A loop glycine, just past the end of an arginine-rich helix, lies at the centre of this site on an endonuclease domain-containing protein from Microbacteriaceae. The binder is an antibody Fv. All structures and binding effects here are computed predictions, not laboratory measurements.

Target: MVRFRLRRLGIGVRCQVTIGGVGRVDFVIGDCLILEADGGTHDGDGRHRDRVRDATAMALGFVTLRFDTAQILHDWPLVEAAVLAALDRGLHLSV

Starting design: VH: QVQLVQSGAEVKKPGASVKVSCKASGYGFPVHYINWVRQAPGQGLEWMGNIPLSEDDINYNEKFKNRVTMTRDTSTSTVYMELSSLRSEDTAVYYCARDSRGSFAYWGQGTLVTVSS VL: DIVMTQSPDSLAVSLGERATINCKSSQSLYDSEDQRNWLTWYQQKPGQPPKLLIYWASTRASGVPDRFSGSGSGTDFTLTISSLQAEDVAVYYCQNYDVDGSTFGGGTKVEIK

The predicted pose of the binder on its target:
């Protein structure tokens, strides 16, 4: 669904990308913009693991946008606005 | 600022092939589709296909699918459109254009391809 | 394939008067998931590439004068130039925007009467 909606805007996206030191992420836009879709509820351990992954990715030069699956399914305008703003700021490009 | 610069005009004989390049500069190239649109003299616009720089999602207009090949070189931010088995009706200006927000916001200058015996 | 039909083929309008260009698609361009019509308008002058005017049926692209407006939904769309200027003499194209297969209308030539 994410790839479909972004393609409608002319935005190419890579799916299920393995990044060394981070693991497999749901989506990458451009060089370094990660999109993660999380299941509805995480316990404390799951949220901790997500925070560790996002920090690790940041240290490696990536930027992560993380959304609930519910936001993607039921509040796509918010997700789209965030992605478009990130692209406008060049957050998907290596320095 | 996004800029698309195309290769120069070509003159070809029927049955030959032509390969037109489109070099992009400015940010956003790796994520956006580069589209190819042609325009025969005095005619309208005809979409030929597109290619993104960063993945294997090449889309061809069915009319050209057997004769067109689109490729890319990510190291030079360049896409290519190759049209084979040229006919006189392939005489046209060939444009590359980059998608933005569901529209072709940036266009190359165009490349005239003339097919004559 | 979606067929895009423009009317009229050509239009002569006096300076300062309204020009109205119509575009009809063979299938609806409205996407209820995005709440958006994937219809785009371009202006093209001789020897130049097309220039983006309107996207999503009614959103003006950056730098496009206020006299250009787009309207319509579904299968019927209109580009309006509220007060024609000399620099608006061009051919205008509508487009069904689709990454899988965009199609263009046949064009409408606008001239000064």
């Amino acid at each position: 669904m994410v790839r479909f909606r972004l393609r409608r805007l002319g935005i190419g996206v890579r799916c299920q990308v393995t990044i060394g030191g981070v693991g497999r992420v749901d989506f990458v836009i451009g060089d370094c913009l990660i999109l993660e879709a999380d299941g509805g509820t995480h316990d404390g351990d799951g949220r901790h693991r997500d925070r560790v992954r996002d920090a690790t990715a940041m240290a490696l030069g990536f930027v992560t946008l993380r959304f609930d699956t519910a936001q993607i399914l039921h509040d796509w305008p918010l997700v789209e606005a965030a992605v478009l703003a990130a692209l406008d700021r060049g957050l998907h490009l290596s320095v | 600022q996004v800029q698309l610069v195309q290769s120069g005009a070509e003159v070809k004989k029927p049955g030959a092939s032509v390969k037109v390049s489109c070099k992009a500069s400015g940010y956003g190239f790796p994520v956006h589709y580069i589209n190819w649109v042609r325009q025969a003299p005095g005619q309208g616009l005809e979409w030929m296909g597109n290619i993104p720089l960063s993945e294997d999602d090449i889309n061809y207009n069915e009319k050209f699918k057997n004769r067109v090949t689109m490729t890319r070189d990510t190291s030079t931010s360049t896409v290519y459109m190759e049209l084979s088995s040229l006919r006189s009706e392939d005489t046209a200006v060939y444009y590359c254009a980059r998608d933005s927000r569901g529209s072709f916001a940036y266009w190359g200058q165009g490349t005239l391809v003339t097919v004559s015996s | 394939d979606i067929v895009m039909t423009q009317s009229p083929d050509s239009l002569a309008v006096s300076l300062g008067e309204r020009a109205t260009i119509n575009c009809k698609s063979s299938q609806s361009l409205y996407d209820s998931e995005d709440q958006r019509n994937w219809l785009t308008w371009y202006q093209q002058k001789p020897g130049q590439p097309p220039k983006l005017l309107i996207y999503w049926a009614s959103t003006r692209a950056s730098g496009v004068p206020d006299r250009f407006s787009g309207s319509g939904s579904g299968t019927d769309f209109t580009l309006t130039i509220s007060s024609l200027q000399a620099e608006d003499v061009a051919v205008y194209y509508c487009q069904n925007y689709d990454v899988d297969g965009s199609t263009f209308g046949g064009g409408t030539k606008v001239e000064i009467k």

H: and L: mark heavy and light chain residues, numbered sequentially along each chain, and target residues have no prefix. Each mutant is made from and compared with the baseline, the best design so far.

With H:V31S, H:E55Y, L:W38E and L:W56V, the modelled interaction gets much weaker. The mutant has no reliable placement, so its contacts are unknown. In the baseline, H:V31 rests against I29 and H92, H:E55 pairs with R3, and L:W38 covers R8 and L9. Giving up a salt bridge and nonpolar surface together may be too costly.

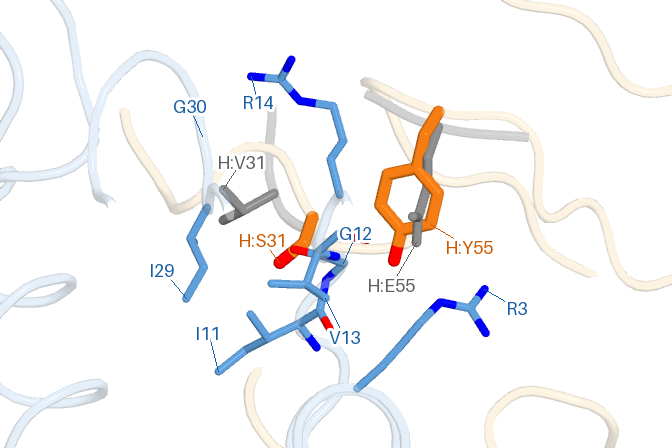
H:V31S and H:E55Y are overlaid on the earlier pose near R3, G12 and I29, with old side chains gray, new ones orange and target residues blue. Only one of the repeated predictions is pictured each time, with dashes for its possible hydrogen bonds; the description keeps to bonds found in a majority of the models.

L:E33L, L:R36K and L:W38F make the modelled interaction stronger, and all three enter the baseline. Leucine lies against R5, which glutamate only grazed, while lysine keeps the E80 salt bridge and phenylalanine still covers R8 and L9. L:Q35 also reaches P77, and L:W56 and L:Y97 close on L9, suggesting a snugger light chain fit.

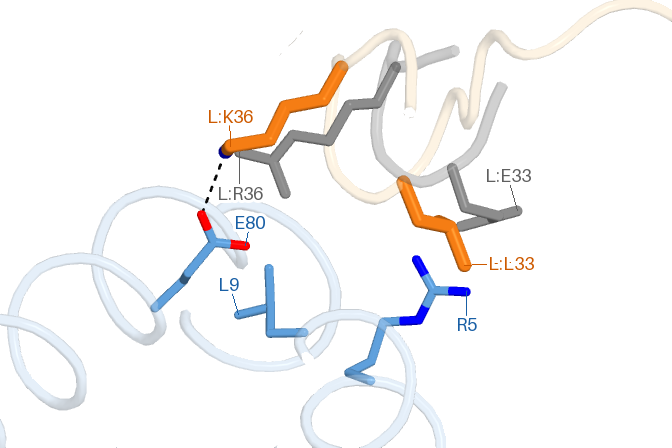
L:E33L and L:R36K are shown with R5, L9 and E80.

The modelled interaction is far weaker with H:F29W, H:H32F, H:G102T and L:Y97F, and no dependable pose emerges. H:G102 ordinarily bonds backbone to backbone with L9, where a branched residue may not fit. Phenylalanine also lacks the hydroxyl with which L:Y97 can bond to the G10 backbone.

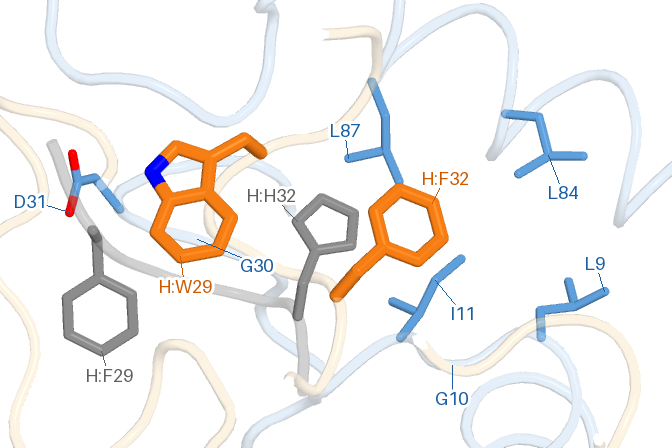
H:H32F and H:F29W appear with G10, I11 and L87.

Combining H:D57E, H:N59D, H:R101N and L:L33R greatly weakens the modelled interaction. The pose is uncertain, but asparagine cannot reproduce the salt bridge from H:R101 to D88, and L:R33 would put a positive charge beside R5.

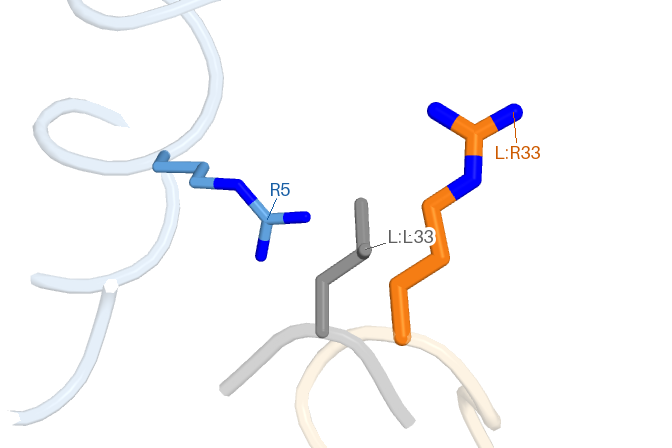
L:L33R is shown beside R5.

For H:G28N, L:D31E, L:F38E and L:W56K, the modelled interaction is much weaker, with no settled pose. Charged side chains replace the rings that cover L9 and L84, probably a poor match for these leucines. Lengthening L:D31 might also disturb its pairing with R5 and R8.

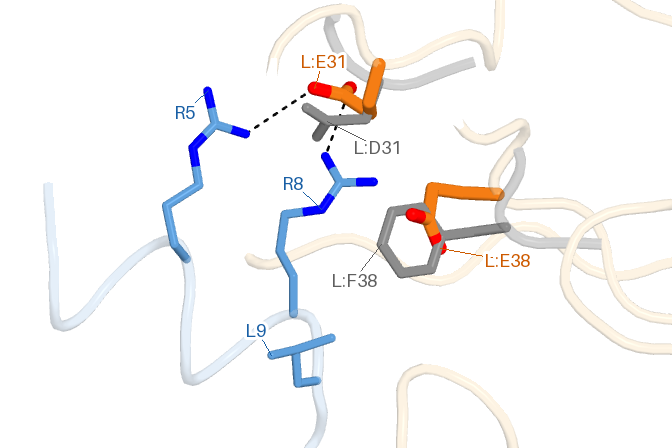
L:D31E and L:F38E are drawn with R5, R8 and L9.

The pair H:Y33F and L:D98L gives a weaker modelled interaction. H:F33 lies along R7 and G10 to G12 but loses the tyrosine's hydrogen bond to R7, while L:98 only skims R8 in either form. The salt bridge from L:D100 to R7 and the bond from L:Y97 to G10 also disappear, so lost polar contacts may be responsible.

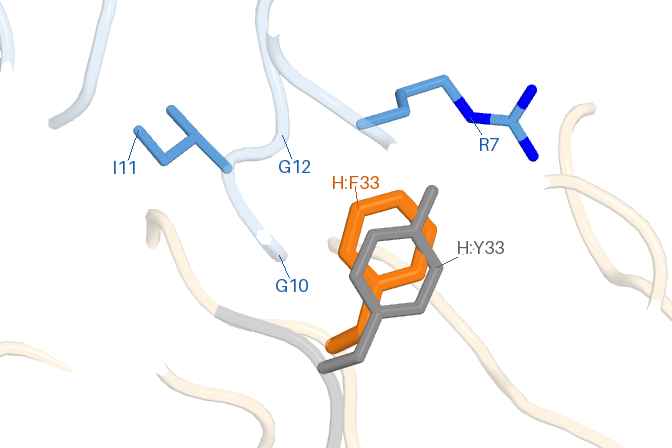
H:Y33F is shown with R7, G10, I11 and G12.

H:V31R, H:R101T, L:F38V and L:Y97V leave the modelled interaction far weaker. The model cannot place this mutant with confidence. Valines offer R8 and L9 less surface than the rings they replace, threonine gives up the D88 salt bridge, and arginine may crowd the valine's spot by I29.

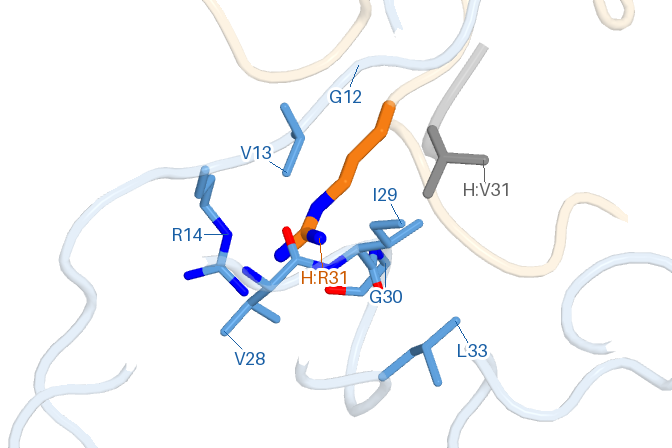
H:V31R is overlaid on the earlier pose near G12, R14 and I29.

With H:H32Y, L:L33E and L:K36R, the modelled interaction is essentially unchanged, and the baseline stays. H:Y32 reaches I11, L:E33 forms a salt bridge with R5, and L:R36 keeps the one with E80. However, L:D31 lets go of R5 and L:Q35 leaves P77, so gains and losses may cancel.

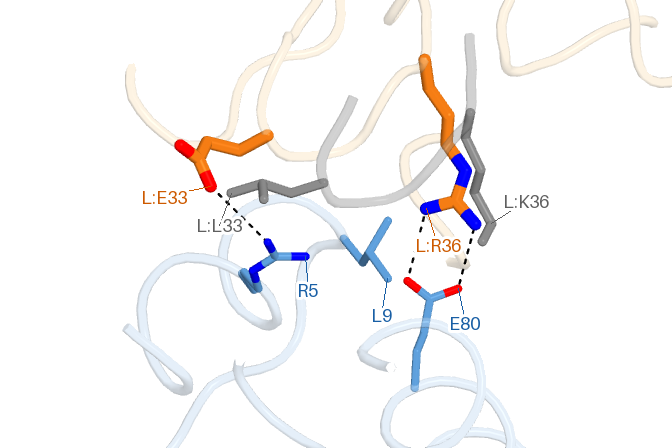
L:L33E and L:K36R appear with R5, L9 and E80.

A much weaker modelled interaction follows H:F29W, H:R101H, L:L33F and L:V99Q. No trustworthy pose is available to explain it. Histidine is shorter than arginine and mostly neutral, so it probably serves D88 poorly, and glutamine replaces a compact nonpolar contact with R7.

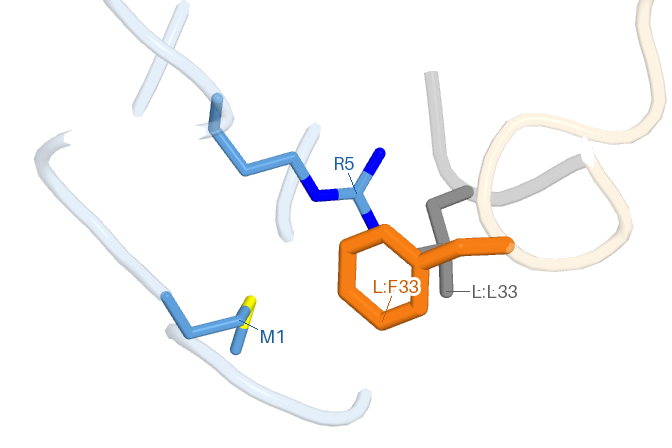
L:L33F is drawn with M1 and R5.

H:Y27R, H:P30F, H:H32Y and H:D99A strengthen the modelled interaction and are carried forward. H:R27 lies against L93 and bonds to the S94 backbone, where tyrosine had no steady contact. H:Y32 meets I11, and H:Y33 gains a backbone bond to G10. H:F30 makes no lasting contact, and H:A99 only brushes the loop. The wider heavy chain grip plausibly outweighs lost light chain contacts with L9 and G10.

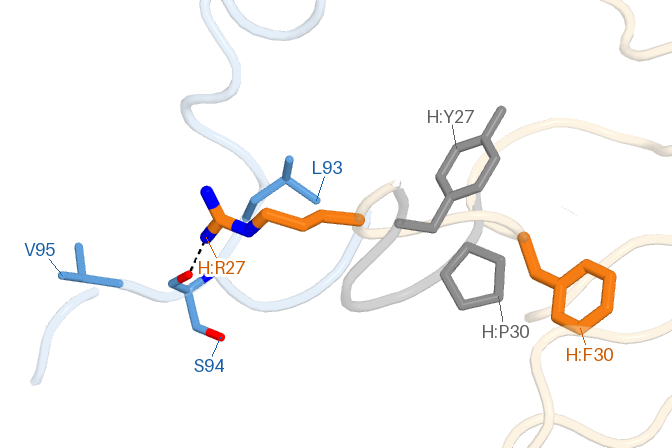
H:Y27R and H:P30F are shown with L93, S94 and V95.

The modelled interaction gets much weaker with H:R27Y, L:D34L and L:F38W. Tyrosine keeps the L93 contact but drops the S94 bond, while tryptophan covers R8 and L9 as phenylalanine does. L:L34 removes a negative charge near E80 and touches R5 and R8, yet L:D31 and L:L33 lose R5 and L:Q35 loses P77. The leucine may be displacing its neighbours.

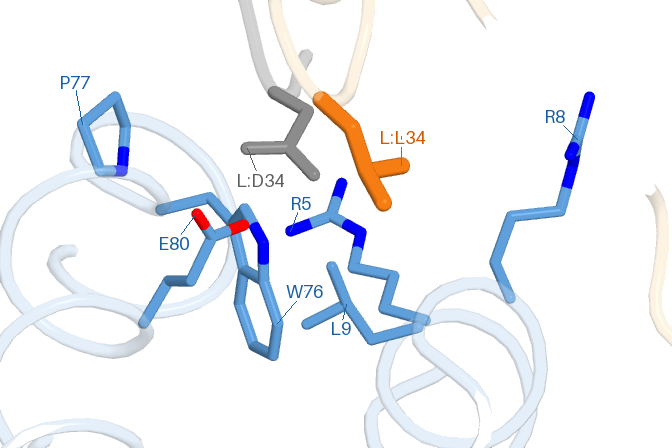
L:D34L appears with R5, R8, W76 and E80.

H:Y32N, H:G102V and L:L29W also weaken the modelled interaction sharply. Asparagine trades the ring contact with I11 for a bond to the G10 backbone. H:V102 bonds to the backbone of R8 instead of L9, and H:R101 loses L9 and L84, suggesting that this heavy chain loop has shifted. L:29 has no steady contact either way.

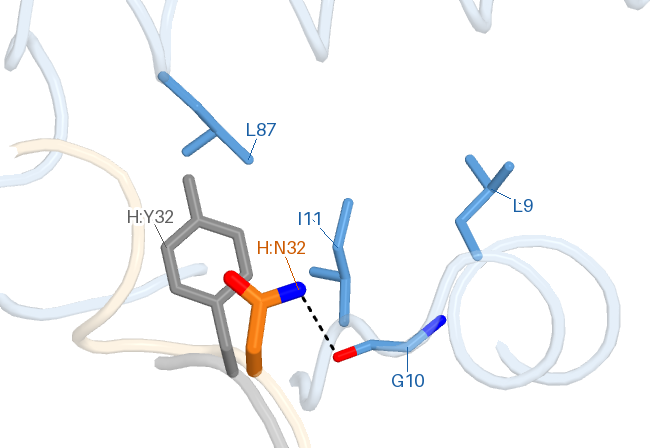
H:Y32N is drawn with L9, G10, I11 and L87.

With H:V31T and H:S100Y, the modelled interaction becomes stronger, and both join the baseline. Threonine keeps the G12 backbone bond and the H92 contact but leaves I29. Where serine only grazed L9, H:Y100 nestles against I11, L84 and L87 and hydrogen bonds to D88 and the L84 backbone, while H:R101 gives up L84. A ring with a polar tip suits this mixed patch and is the likelier contributor, though it is not tested alone.

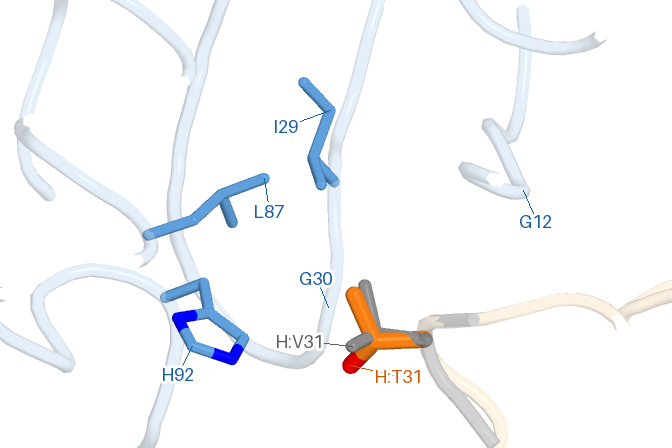
H:V31T is shown with G12, I29 and H92.

The set H:T31V, H:Y33R and H:Y100P makes the modelled interaction far weaker. Valine regains I29, but proline loses all the contacts of H:Y100. H:R33 keeps the G10 backbone bond while replacing a hydrogen bond to R7 with a nearby like charge, which probably repels it.

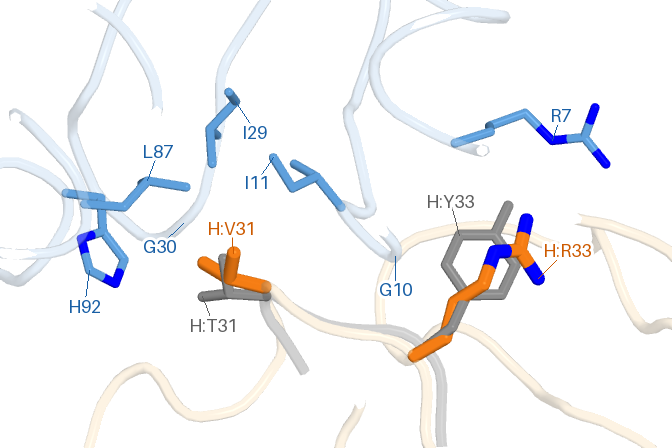
H:T31V and H:Y33R appear with R7, G10 and I29.

For H:T31V, H:Y100S and L:L33E, the modelled interaction is weaker. Valine touches I29 and G30, and glutamate lies against R5 without a salt bridge. Serine leaves the I11, L84 and L87 patch, with H:R101 recovering only L84, which again points to the value of H:Y100.

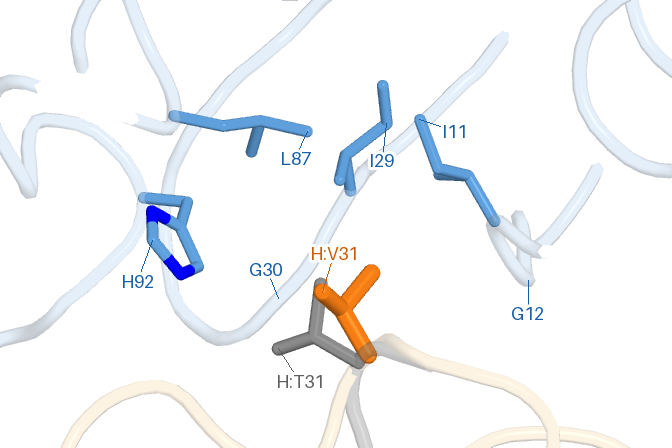
H:T31V is drawn with G12, I29, G30 and H92.

L:D34L together with L:D98E weakens the modelled interaction. L:E98 still touches R8 but lacks the aspartate's salt bridge. L:L34 moves off W76 onto R5, R8 and L9, and the neighbouring contacts with R5 and P77 vanish, as they did in the earlier mutant with this leucine.

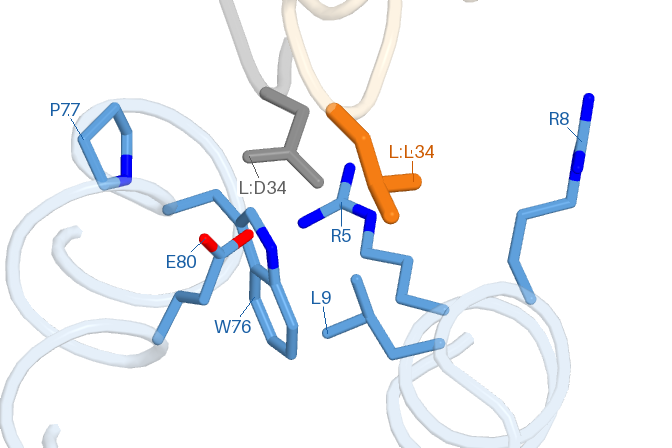
L:D34L is shown with R5, R8, L9 and W76.

The best design overall carries H:Y27R, H:P30F, H:V31T, H:H32Y, H:D99A, H:S100Y, L:E33L, L:R36K and L:W38F. Its modelled interaction is much stronger than that of the starting design, and its interface is predicted with confidence.

Final design: VH: QVQLVQSGAEVKKPGASVKVSCKASGRGFFTYYINWVRQAPGQGLEWMGNIPLSEDDINYNEKFKNRVTMTRDTSTSTVYMELSSLRSEDTAVYYCARAYRGSFAYWGQGTLVTVSS VL: DIVMTQSPDSLAVSLGERATINCKSSQSLYDSLDQKNFLTWYQQKPGQPPKLLIYWASTRASGVPDRFSGSGSGTDFTLTISSLQAEDVAVYYCQNYDVDGSTFGGGTKVEIK

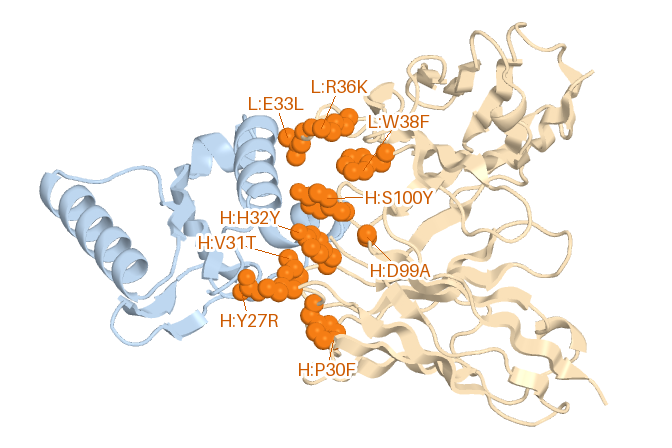
The final complex is shown with the target pale blue, the binder pale orange and side chains that differ from the start as orange spheres.

The predictions favor a binder that follows the backbone from L9 to G12, using H:T31, H:Y33, H:R101 and a small H:G102. Around this loop they favor aromatic side chains: H:Y32 on I11, H:Y33 with its hydroxyl for R7, H:Y100 between I11, L84, L87 and D88, L:F38 over R8 and L9, L:Y97 on R8, and L:W56 on L84. Charges should be complementary, with aspartates at L:31 and L:98 for the R5 and R8 region, lysine or arginine at L:36 for E80, and arginine at H:101 for D88. H:R27 extends the interface to L93 and S94.

Because replacements come in groups, the warnings are inferences. The predictions disfavor positive charges facing R5 or R7, small or charged substitutes for the rings over L9 and L84, branched residues at H:102, and loss of the arginine at H:101. Leucine at L:34 also appears only in mutants with weaker modelled interactions, even though it removes a like charge near E80.